This worked example concerns an ABM domain-containing protein from Comamonadaceae, and a nanobody (VHH) modelled against it. Both chains are numbered sequentially from their first residue.

Target: MRAVMVRYRVKPEMAAENERLVRAVYAELQAVKPAGLSYQTHKLADGVSFVHVAMYGDGVLESPLPGLTAFKAFTADIKARCDELPVTQELQPIGFFSSLS

Starting nanobody: QVQLQESGGGLVQAGGSLTLSCAVSGLDFDIYDFGWFRQAPGKEREFVAAINWSGSSTYYTDSVKGRFTISRDNAKNTVFLQMNSLKPEDTAVYYCAAGHVMNLGFPRSPRSYDYWGQGTQVTVSS

The predicted pose of the binder on its target:
């Protein structure tokens, strides 16, 4: 199992647009339901910083995200939306639990 | 428009060295991971080396560890592959590839990369 996170900060006037673009990605994910992916996006309390976490199941060797039309739209101008550019970090998975319905 | 332009290939004797360069334009270099792949005649394209957006992580296929070094120069928008102690089995077309950091992709997987160069031939004679 592989885990990775990305964090970035958008310009305050771009926060609503960034969230709109991310919500479109999640609408596409709900339709496509790609196997082997757990994906979360959170906006931090400052209202402008975003964290995405991806986890890939054992045996998964590629990300489904680049193939999504909404994901391409989300990334196309992300630098122009940012005050702090995306930085990624590999994570060591220690545990996972969910009972959300 | 995005361009990845490889250079530095050629003919070299076994044991020799070459430096490949990949000049990148039309993308925001600082938010891309880069990789080198190679394809020999009659074989599938294979992973050689990768470097993440910050340069803090590098990855190599086992057959090139200790001989090849990937690096990046963000001021020049260029990725390099230093190839030392070359062997005839290193003969291939070498491709540079770029993948957006938001892809959260796999460094060794060709599908993690959005853009590809045209390739440069490396021929290692015995």

The starting nanobody sits on a surface built from target strands, helices and loops. In CDR1, D28 forms a salt bridge with target K79, and I31 packs on L85. In CDR2, W53 packs on V87 and hydrogen-bonds to T88. CDR3 supplies the rest: M102 lies among V6, Y8, H52, F74, T75, I78 and P86; L104 packs on V4 and V6; F106 covers R2, Y56 and the loop V60 to E62; and R111 forms a salt bridge with E62.

Nothing here was measured in a laboratory: the structures are models, and each effect is called from a structure prediction model's own rating of the interface. Each trial applies its mutations to the parent sequence, meaning the best design so far.

### Trial 1: M102F, N103R and F106P

Three CDR3 residues change together. In the parent sequence, M102 fills the nonpolar patch around F74 and I78, N103 packs on P66 and makes a backbone hydrogen bond to S63, and F106 packs on R2, Y56 and the V60 to E62 loop.

Predicted affinity for the target worsens by a large margin, so the parent sequence stays. The model no longer places any of the three new side chains with confidence. The contacts therefore cannot show which mutation does the harm.

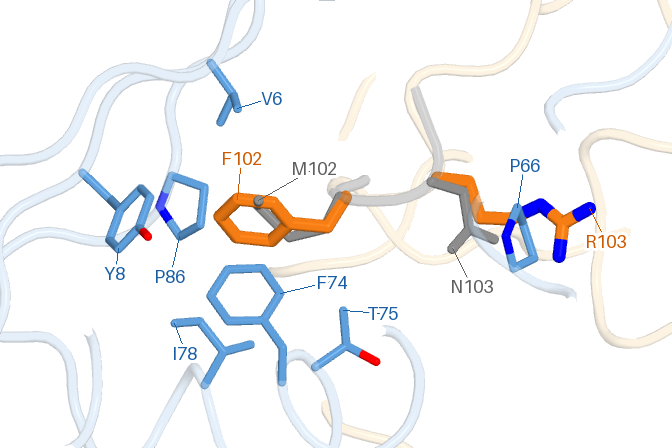
M102F and N103R near target residues V6, Y8, P66, F74, T75, I78 and P86, with the old side chains gray, the new ones orange and the target's residues blue. Each close-up shows one of several predicted models, with close polar atoms joined by dashes; a bond that most other predictions lack is treated as absent in the text.

### Trial 2: L104Q and S109D

L104 packs on V4 and V6, and its backbone hydrogen-bonds to R2 and Y56. S109 hydrogen-bonds to the backbone of L61.

The double mutant is predicted to be a weaker binder than the parent sequence, which is retained. Q104 keeps the backbone bonds, touches A54 as well and hydrogen-bonds to the backbone of V4. D109, however, now sits close to E62, and this pairing of like charges is a plausible cost. The polar side chain at 104 may contribute too.

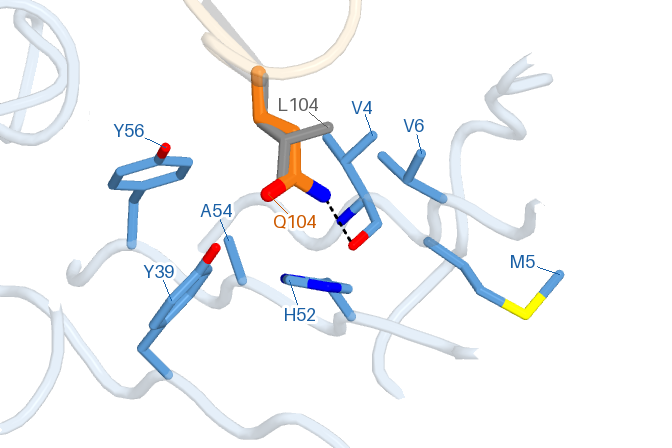
L104Q beside target residues V4, M5, V6, Y39, H52, A54 and Y56.

### Trial 3: D28E and Y59G

D28, in CDR1, packs on K79 and forms a salt bridge with it. Y59, in CDR2, makes only marginal contact with E90.

Against the target, this form is predicted to perform on a par with the parent sequence, which is kept. E28 preserves both the packing and the salt bridge, as its identical charge would suggest. G59 has no steady contact, but there was little to lose.

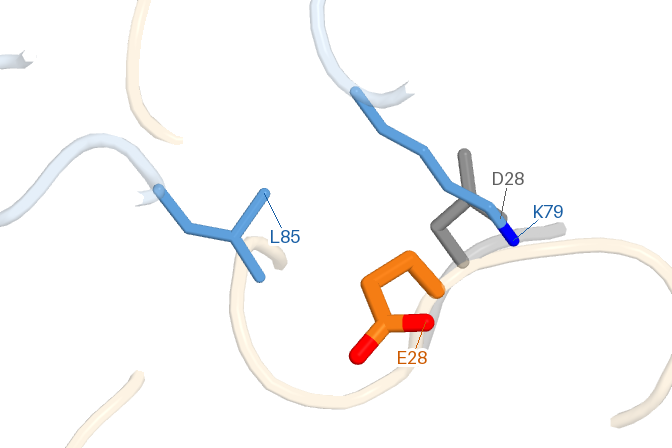
D28E beside target residues K79 and L85.

### Trial 4: I31V and N103K

I31 packs on L85 from CDR1. N103 packs on P66 and offers its backbone hydrogen bond to S63.

Predicted affinity for the target worsens greatly, and the parent sequence stands. Neither new side chain is placed confidently. I31V is a modest trim, while N103K introduces a long, positively charged chain, which is perhaps the harder change to absorb; the pair was not separated.

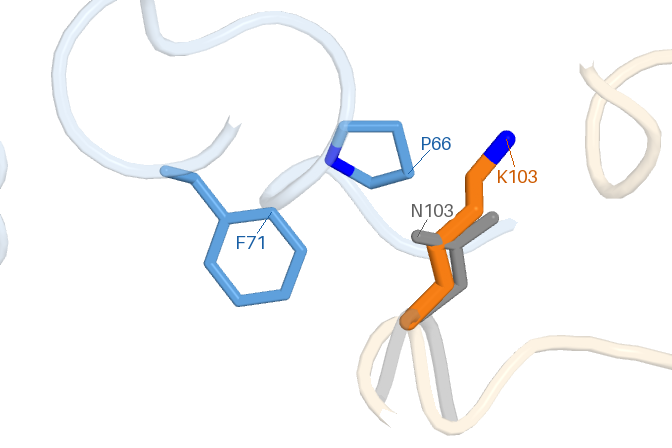
N103K beside target residues P66 and F71.

### Trial 5: H100K and M102F

H100 packs on T75, and M102 occupies its nonpolar patch.

The variant is predicted to be a weaker binder than the parent sequence, which carries on. F102 keeps all the contacts of M102 and adds F71, but K100 has no steady contact, and the whole binder shifts. D28 loses its salt bridge with K79, and W53 its hydrogen bond to T88. These losses may outweigh the gain at F71.

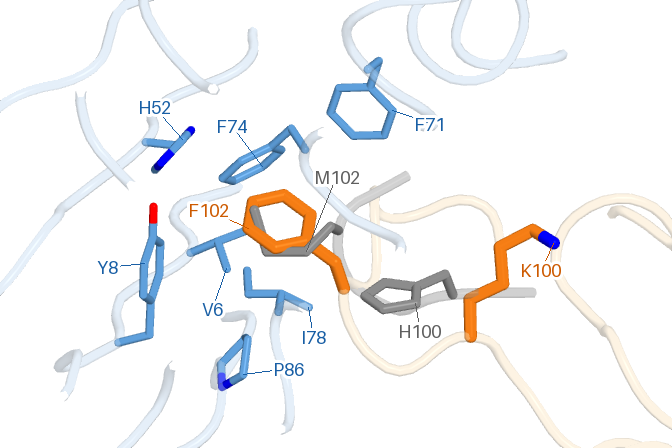
H100K and M102F around target residues V6, Y8, H52, F71, F74, I78 and P86.

### Trial 6: W53F, G105R and F106W

W53 packs on V87 and hydrogen-bonds to T88. G105 makes a backbone hydrogen bond to R2, and F106 packs on R2, Y56, V60, L61 and E62.

Against the target, the triple mutant is predicted to perform far worse than the parent sequence, which remains. F53 packs on P86 and V87 but cannot form the hydrogen bond to T88. R105 loses the bond to R2, and W106 keeps R2 while exchanging its other partners for E90. R111 also loses its salt bridge with E62. Larger side chains at 105 and 106 may simply not fit here.

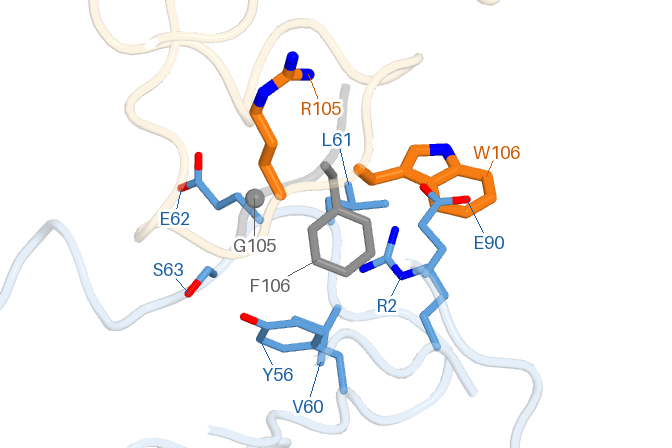
G105R and F106W near target residues R2, Y56, V60, L61, E62, S63 and E90.

### Trial 7: N103K, L104T and F106K

The residues replaced are again N103 (P66 and S63), L104 (V4 and V6, with backbone bonds to R2 and Y56) and F106 (R2, Y56 and the V60 to E62 loop).

Predicted affinity for the target drops sharply, and the parent sequence is unchanged. K103 retains only P66. T104 loses V6, and K106 touches R2 alone. Setting a lysine against an arginine pairs like charges, a likely part of the penalty, though three mutations share it.

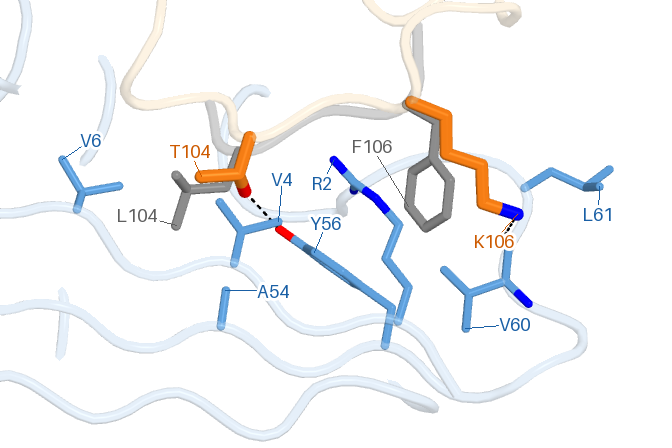
L104T and F106K near target residues R2, V4, V6, A54, Y56, V60 and L61.

### Trial 8: G105Q and F106Y

G105 contributes its backbone bond to R2, and F106 its broad packing.

The pair is predicted to make a weaker binder than the parent sequence, which is kept. Q105 packs on S63 and hydrogen-bonds to its backbone, but the backbone bonds to R2 from 105 and 104 disappear. Y106 stays aromatic yet touches only R2; the lost packing on Y56 may matter.

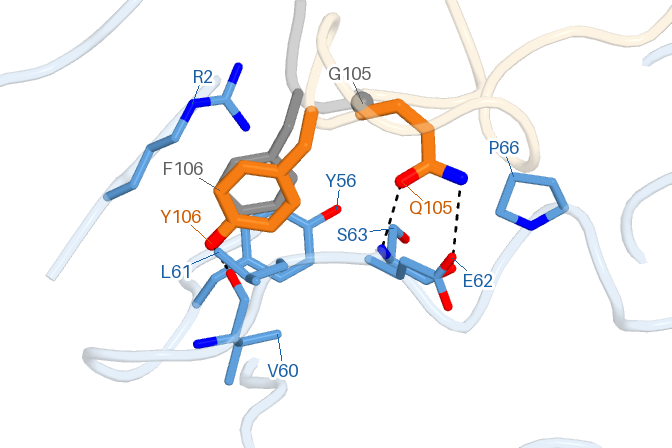
G105Q and F106Y near target residues R2, Y56, V60, L61, E62, S63 and P66.

### Trial 9: D28S and M102Q

D28 holds K79 by a salt bridge; M102 lies in the nonpolar patch.

Against the target, this form is predicted to perform far worse than the parent sequence, which stays in place. S28 still packs on K79 but has no charge to offer it. Q102 reaches F71 but loses Y8, H52 and P86. A polar side chain probably suits that greasy setting poorly, although the lost salt bridge could also contribute.

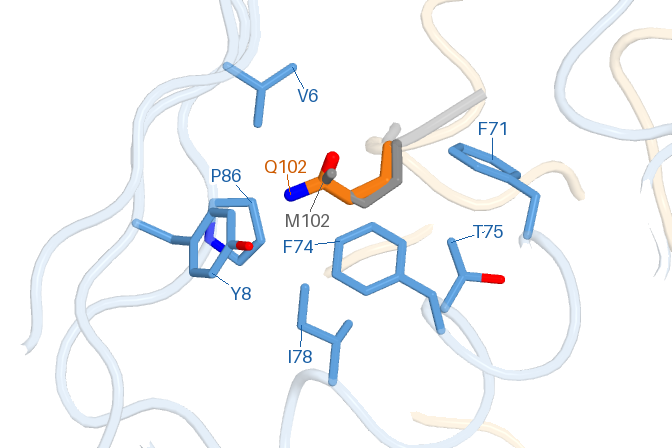
M102Q among target residues V6, Y8, F71, F74, T75, I78 and P86.

### Trial 10: W53N and Y59K

W53 packs on V87 and hydrogen-bonds to T88, while Y59 barely meets E90.

Predicted affinity for the target improves, and the double mutant becomes the new parent sequence. The side chain of N53 hydrogen-bonds to the backbone of both P86 and T88 and still packs on V87. K59 forms a salt bridge with E90, and D33 gains a hydrogen bond to T88. The salt bridge from D28 to K79 is lost. The small, polar asparagine appears to suit the exposed backbone here, but the two mutations are not separated.

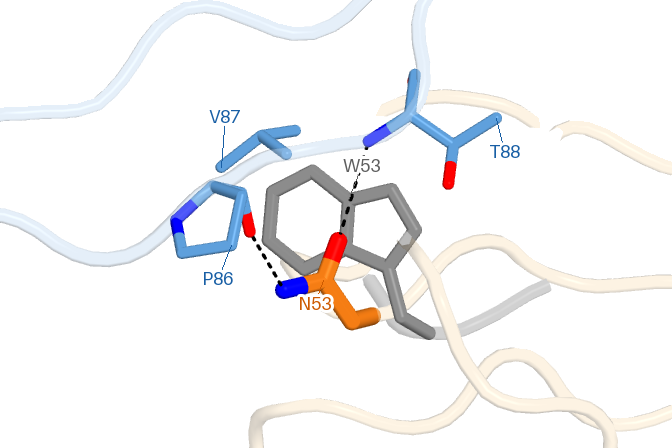
W53N beside target residues P86, V87 and T88.

### Trial 11: K59T and N103D

K59 now has its salt bridge with E90, and N103 still packs on P66 with a backbone bond to S63.

The variant is predicted to be no different from the parent sequence in binding, so the parent is retained. T59 makes no steady contact, while D103 reproduces everything N103 did, perhaps because the two are so close in size. Losing the salt bridge at 59 shows no net cost in this combination.

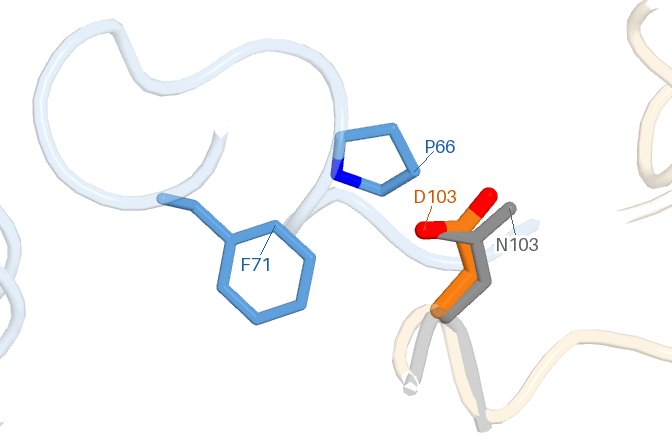
N103D beside target residues P66 and F71.

### Trial 12: D33M and P107F

D33, in CDR1, hydrogen-bonds to T88. P107, in CDR3, packs on R2.

Against the target, this form is predicted to perform better than the parent sequence and replaces it. M33 packs on T88, and F107 packs on E90 with a backbone hydrogen bond to it. Nearby, V101 reaches T88 and L104 reaches Y39. The larger nonpolar side chains probably bury more surface, though either mutation could be responsible.

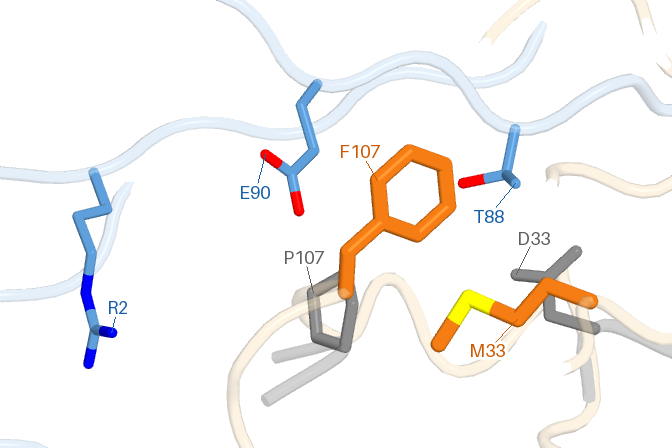
D33M and P107F beside target residues R2, T88 and E90.

### Trial 13: D30S and L104I

D30 forms a salt bridge with K79 and packs on L85. L104 packs on V4, M5, V6, Y39 and A54, with a backbone bond to Y56.

Predicted affinity for the target falls heavily, leaving the parent sequence as it was. S30 hardly meets K79 or L85, and I104 loses M5 and A54. D28 regains a salt bridge with K79, yet this does not rescue the design. Loss of the negative charge at 30 is one likely factor; the altered shape at 104 is another.

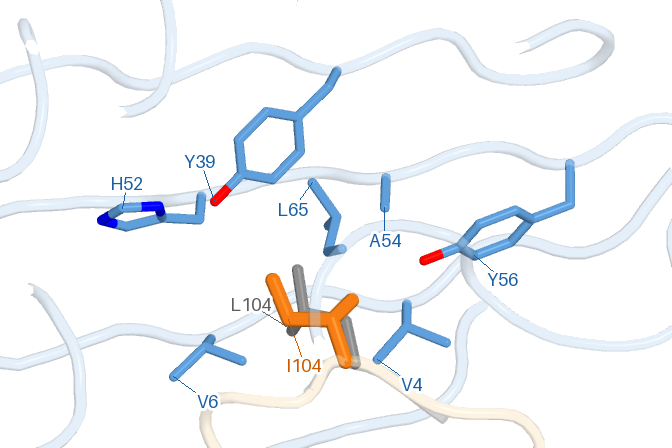
L104I among target residues V4, V6, Y39, H52, A54, Y56 and L65.

### Trial 14: K59Y, F106L and S109E

K59 by now barely touches E90. F106 packs on R2, V4 and Y56, and S109 hydrogen-bonds to the backbone of L61.

The triple mutant is predicted to be a stronger binder than the parent sequence, and takes its place. Y59 packs on E90 and hydrogen-bonds to its backbone. L106 keeps R2 and Y56, and E109 forms a salt bridge with R2. That pairing of opposite charges is a reasonable explanation, but credit cannot be divided among the three.

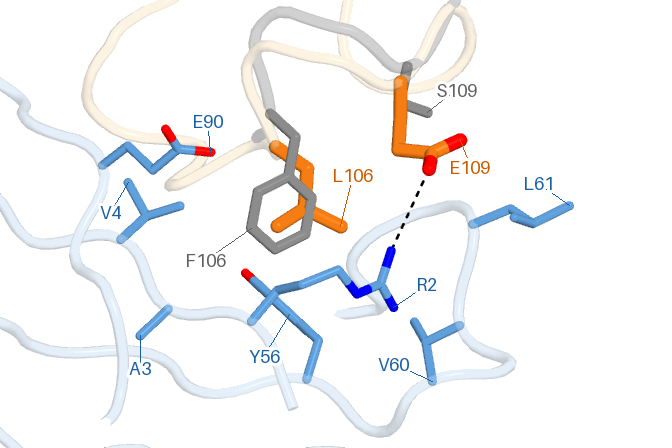
F106L and S109E near target residues R2, A3, V4, Y56, V60, L61 and E90.

### Trial 15: Y59R and L104E

Y59 packs on E90 and hydrogen-bonds to its backbone. L104 lies among V4, M5, V6, Y39, A54 and L65.

Against the target, the double mutant is predicted to perform worse than the parent sequence, which is kept. R59 gains a salt bridge with E90, but R108 loses its own to the same residue. E104 drops M5, Y39 and L65; a charged group is probably unwelcome in such nonpolar surroundings.

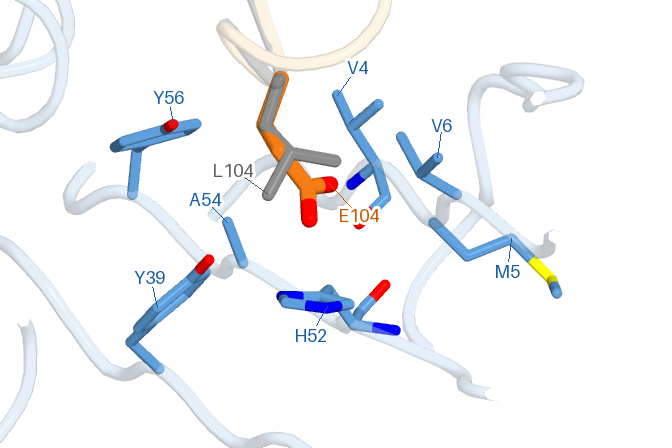
L104E among target residues V4, M5, V6, Y39, H52, A54 and Y56.

### Trial 16: M102I and L104V

Both residues are nonpolar anchors: M102 on V6, Y8, F74, T75, I78 and P86, and L104 in its pocket around V4 and V6.

Predicted affinity for the target worsens, and the parent sequence holds. I102 loses V6 and Y8 while gaining F71, and V104 has no steady contact at all. Both replacements stay nonpolar, so the shorter reach of valine may be what counts at 104.

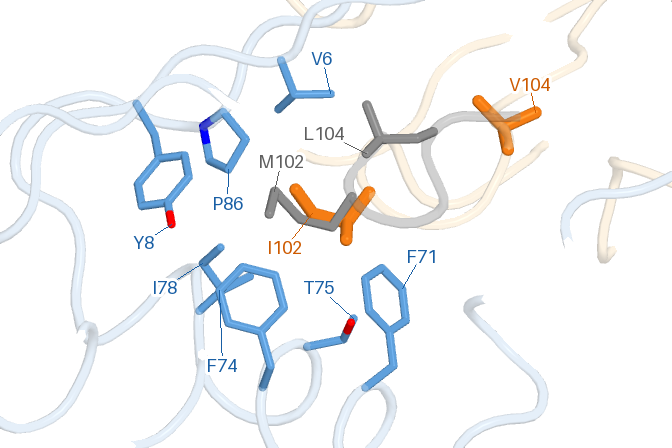
M102I and L104V near target residues V6, Y8, F71, F74, T75, I78 and P86.

### Trial 17: N53S and M102F

N53 hydrogen-bonds to the backbone of P86 and T88; M102 sits in its usual patch.

The variant is predicted to be a weaker binder than the parent sequence, which is left unchanged. S53 keeps the bond to P86 but not the one to T88, plausibly because serine is shorter. F102 keeps every contact and adds F71, so its own contacts do not explain the decline.

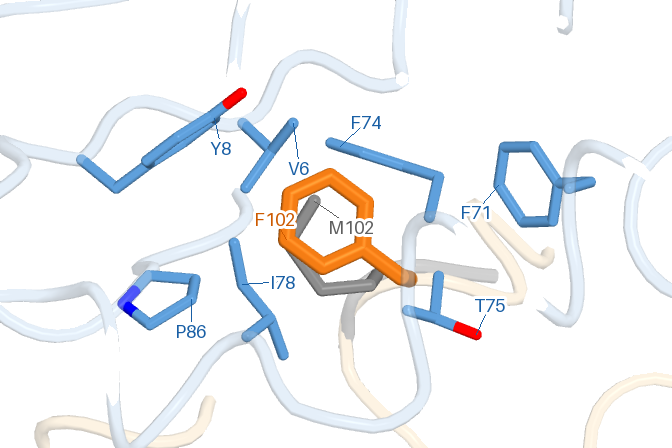
M102F among target residues V6, Y8, F71, F74, T75, I78 and P86.

### The final design

The best design is the parent sequence from trial 14. It differs from the start by D33M, W53N, F106L, P107F and S109E, with position 59 back to its original tyrosine. It is predicted to bind far better than the starting nanobody.

Final nanobody: QVQLQESGGGLVQAGGSLTLSCAVSGLDFDIYMFGWFRQAPGKEREFVAAINNSGSSTYYTDSVKGRFTISRDNAKNTVFLQMNSLKPEDTAVYYCAAGHVMNLGLFREPRSYDYWGQGTQVTVSS

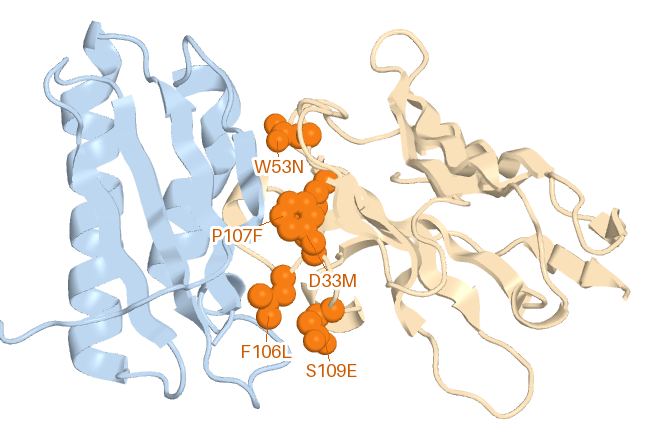
The whole final complex, with the target pale blue, the binder pale orange and the side chains that differ from the start shown as orange spheres.

### What this target wants from a binder

The predictions favor a nonpolar core in CDR3. At 104, leucine is the side chain to keep: glutamine, threonine, isoleucine, glutamate and valine all appear in weaker designs, though always beside another mutation. At 102, methionine holds its place over phenylalanine, glutamine and isoleucine, with the same caveat. Phenylalanine there keeps the contacts and still never appears in a better design.

Around this core, the predictions favor matching the target's charges. K79 suits acidic residues at 28 and 30, and R2 suits glutamate at 109. Aspartate at 109 came out near E62 instead, in a weaker design. At 53, a small side chain that can hydrogen-bond to the backbone of P86 and T88 looks best, and asparagine does this more fully than serine. Methionine at 33 and phenylalanine at 107 extend the packing toward T88 and E90, but were tested only as a pair.

Position 59 is tolerant, and tyrosine serves well there. At 106, leucine appears in the best design, while proline, tryptophan, lysine and tyrosine all appear in weaker ones. The things to avoid are long basic residues at 103, where asparagine and aspartate seem interchangeable, bulky replacements for G105, and polar or charged groups at 102 and 104.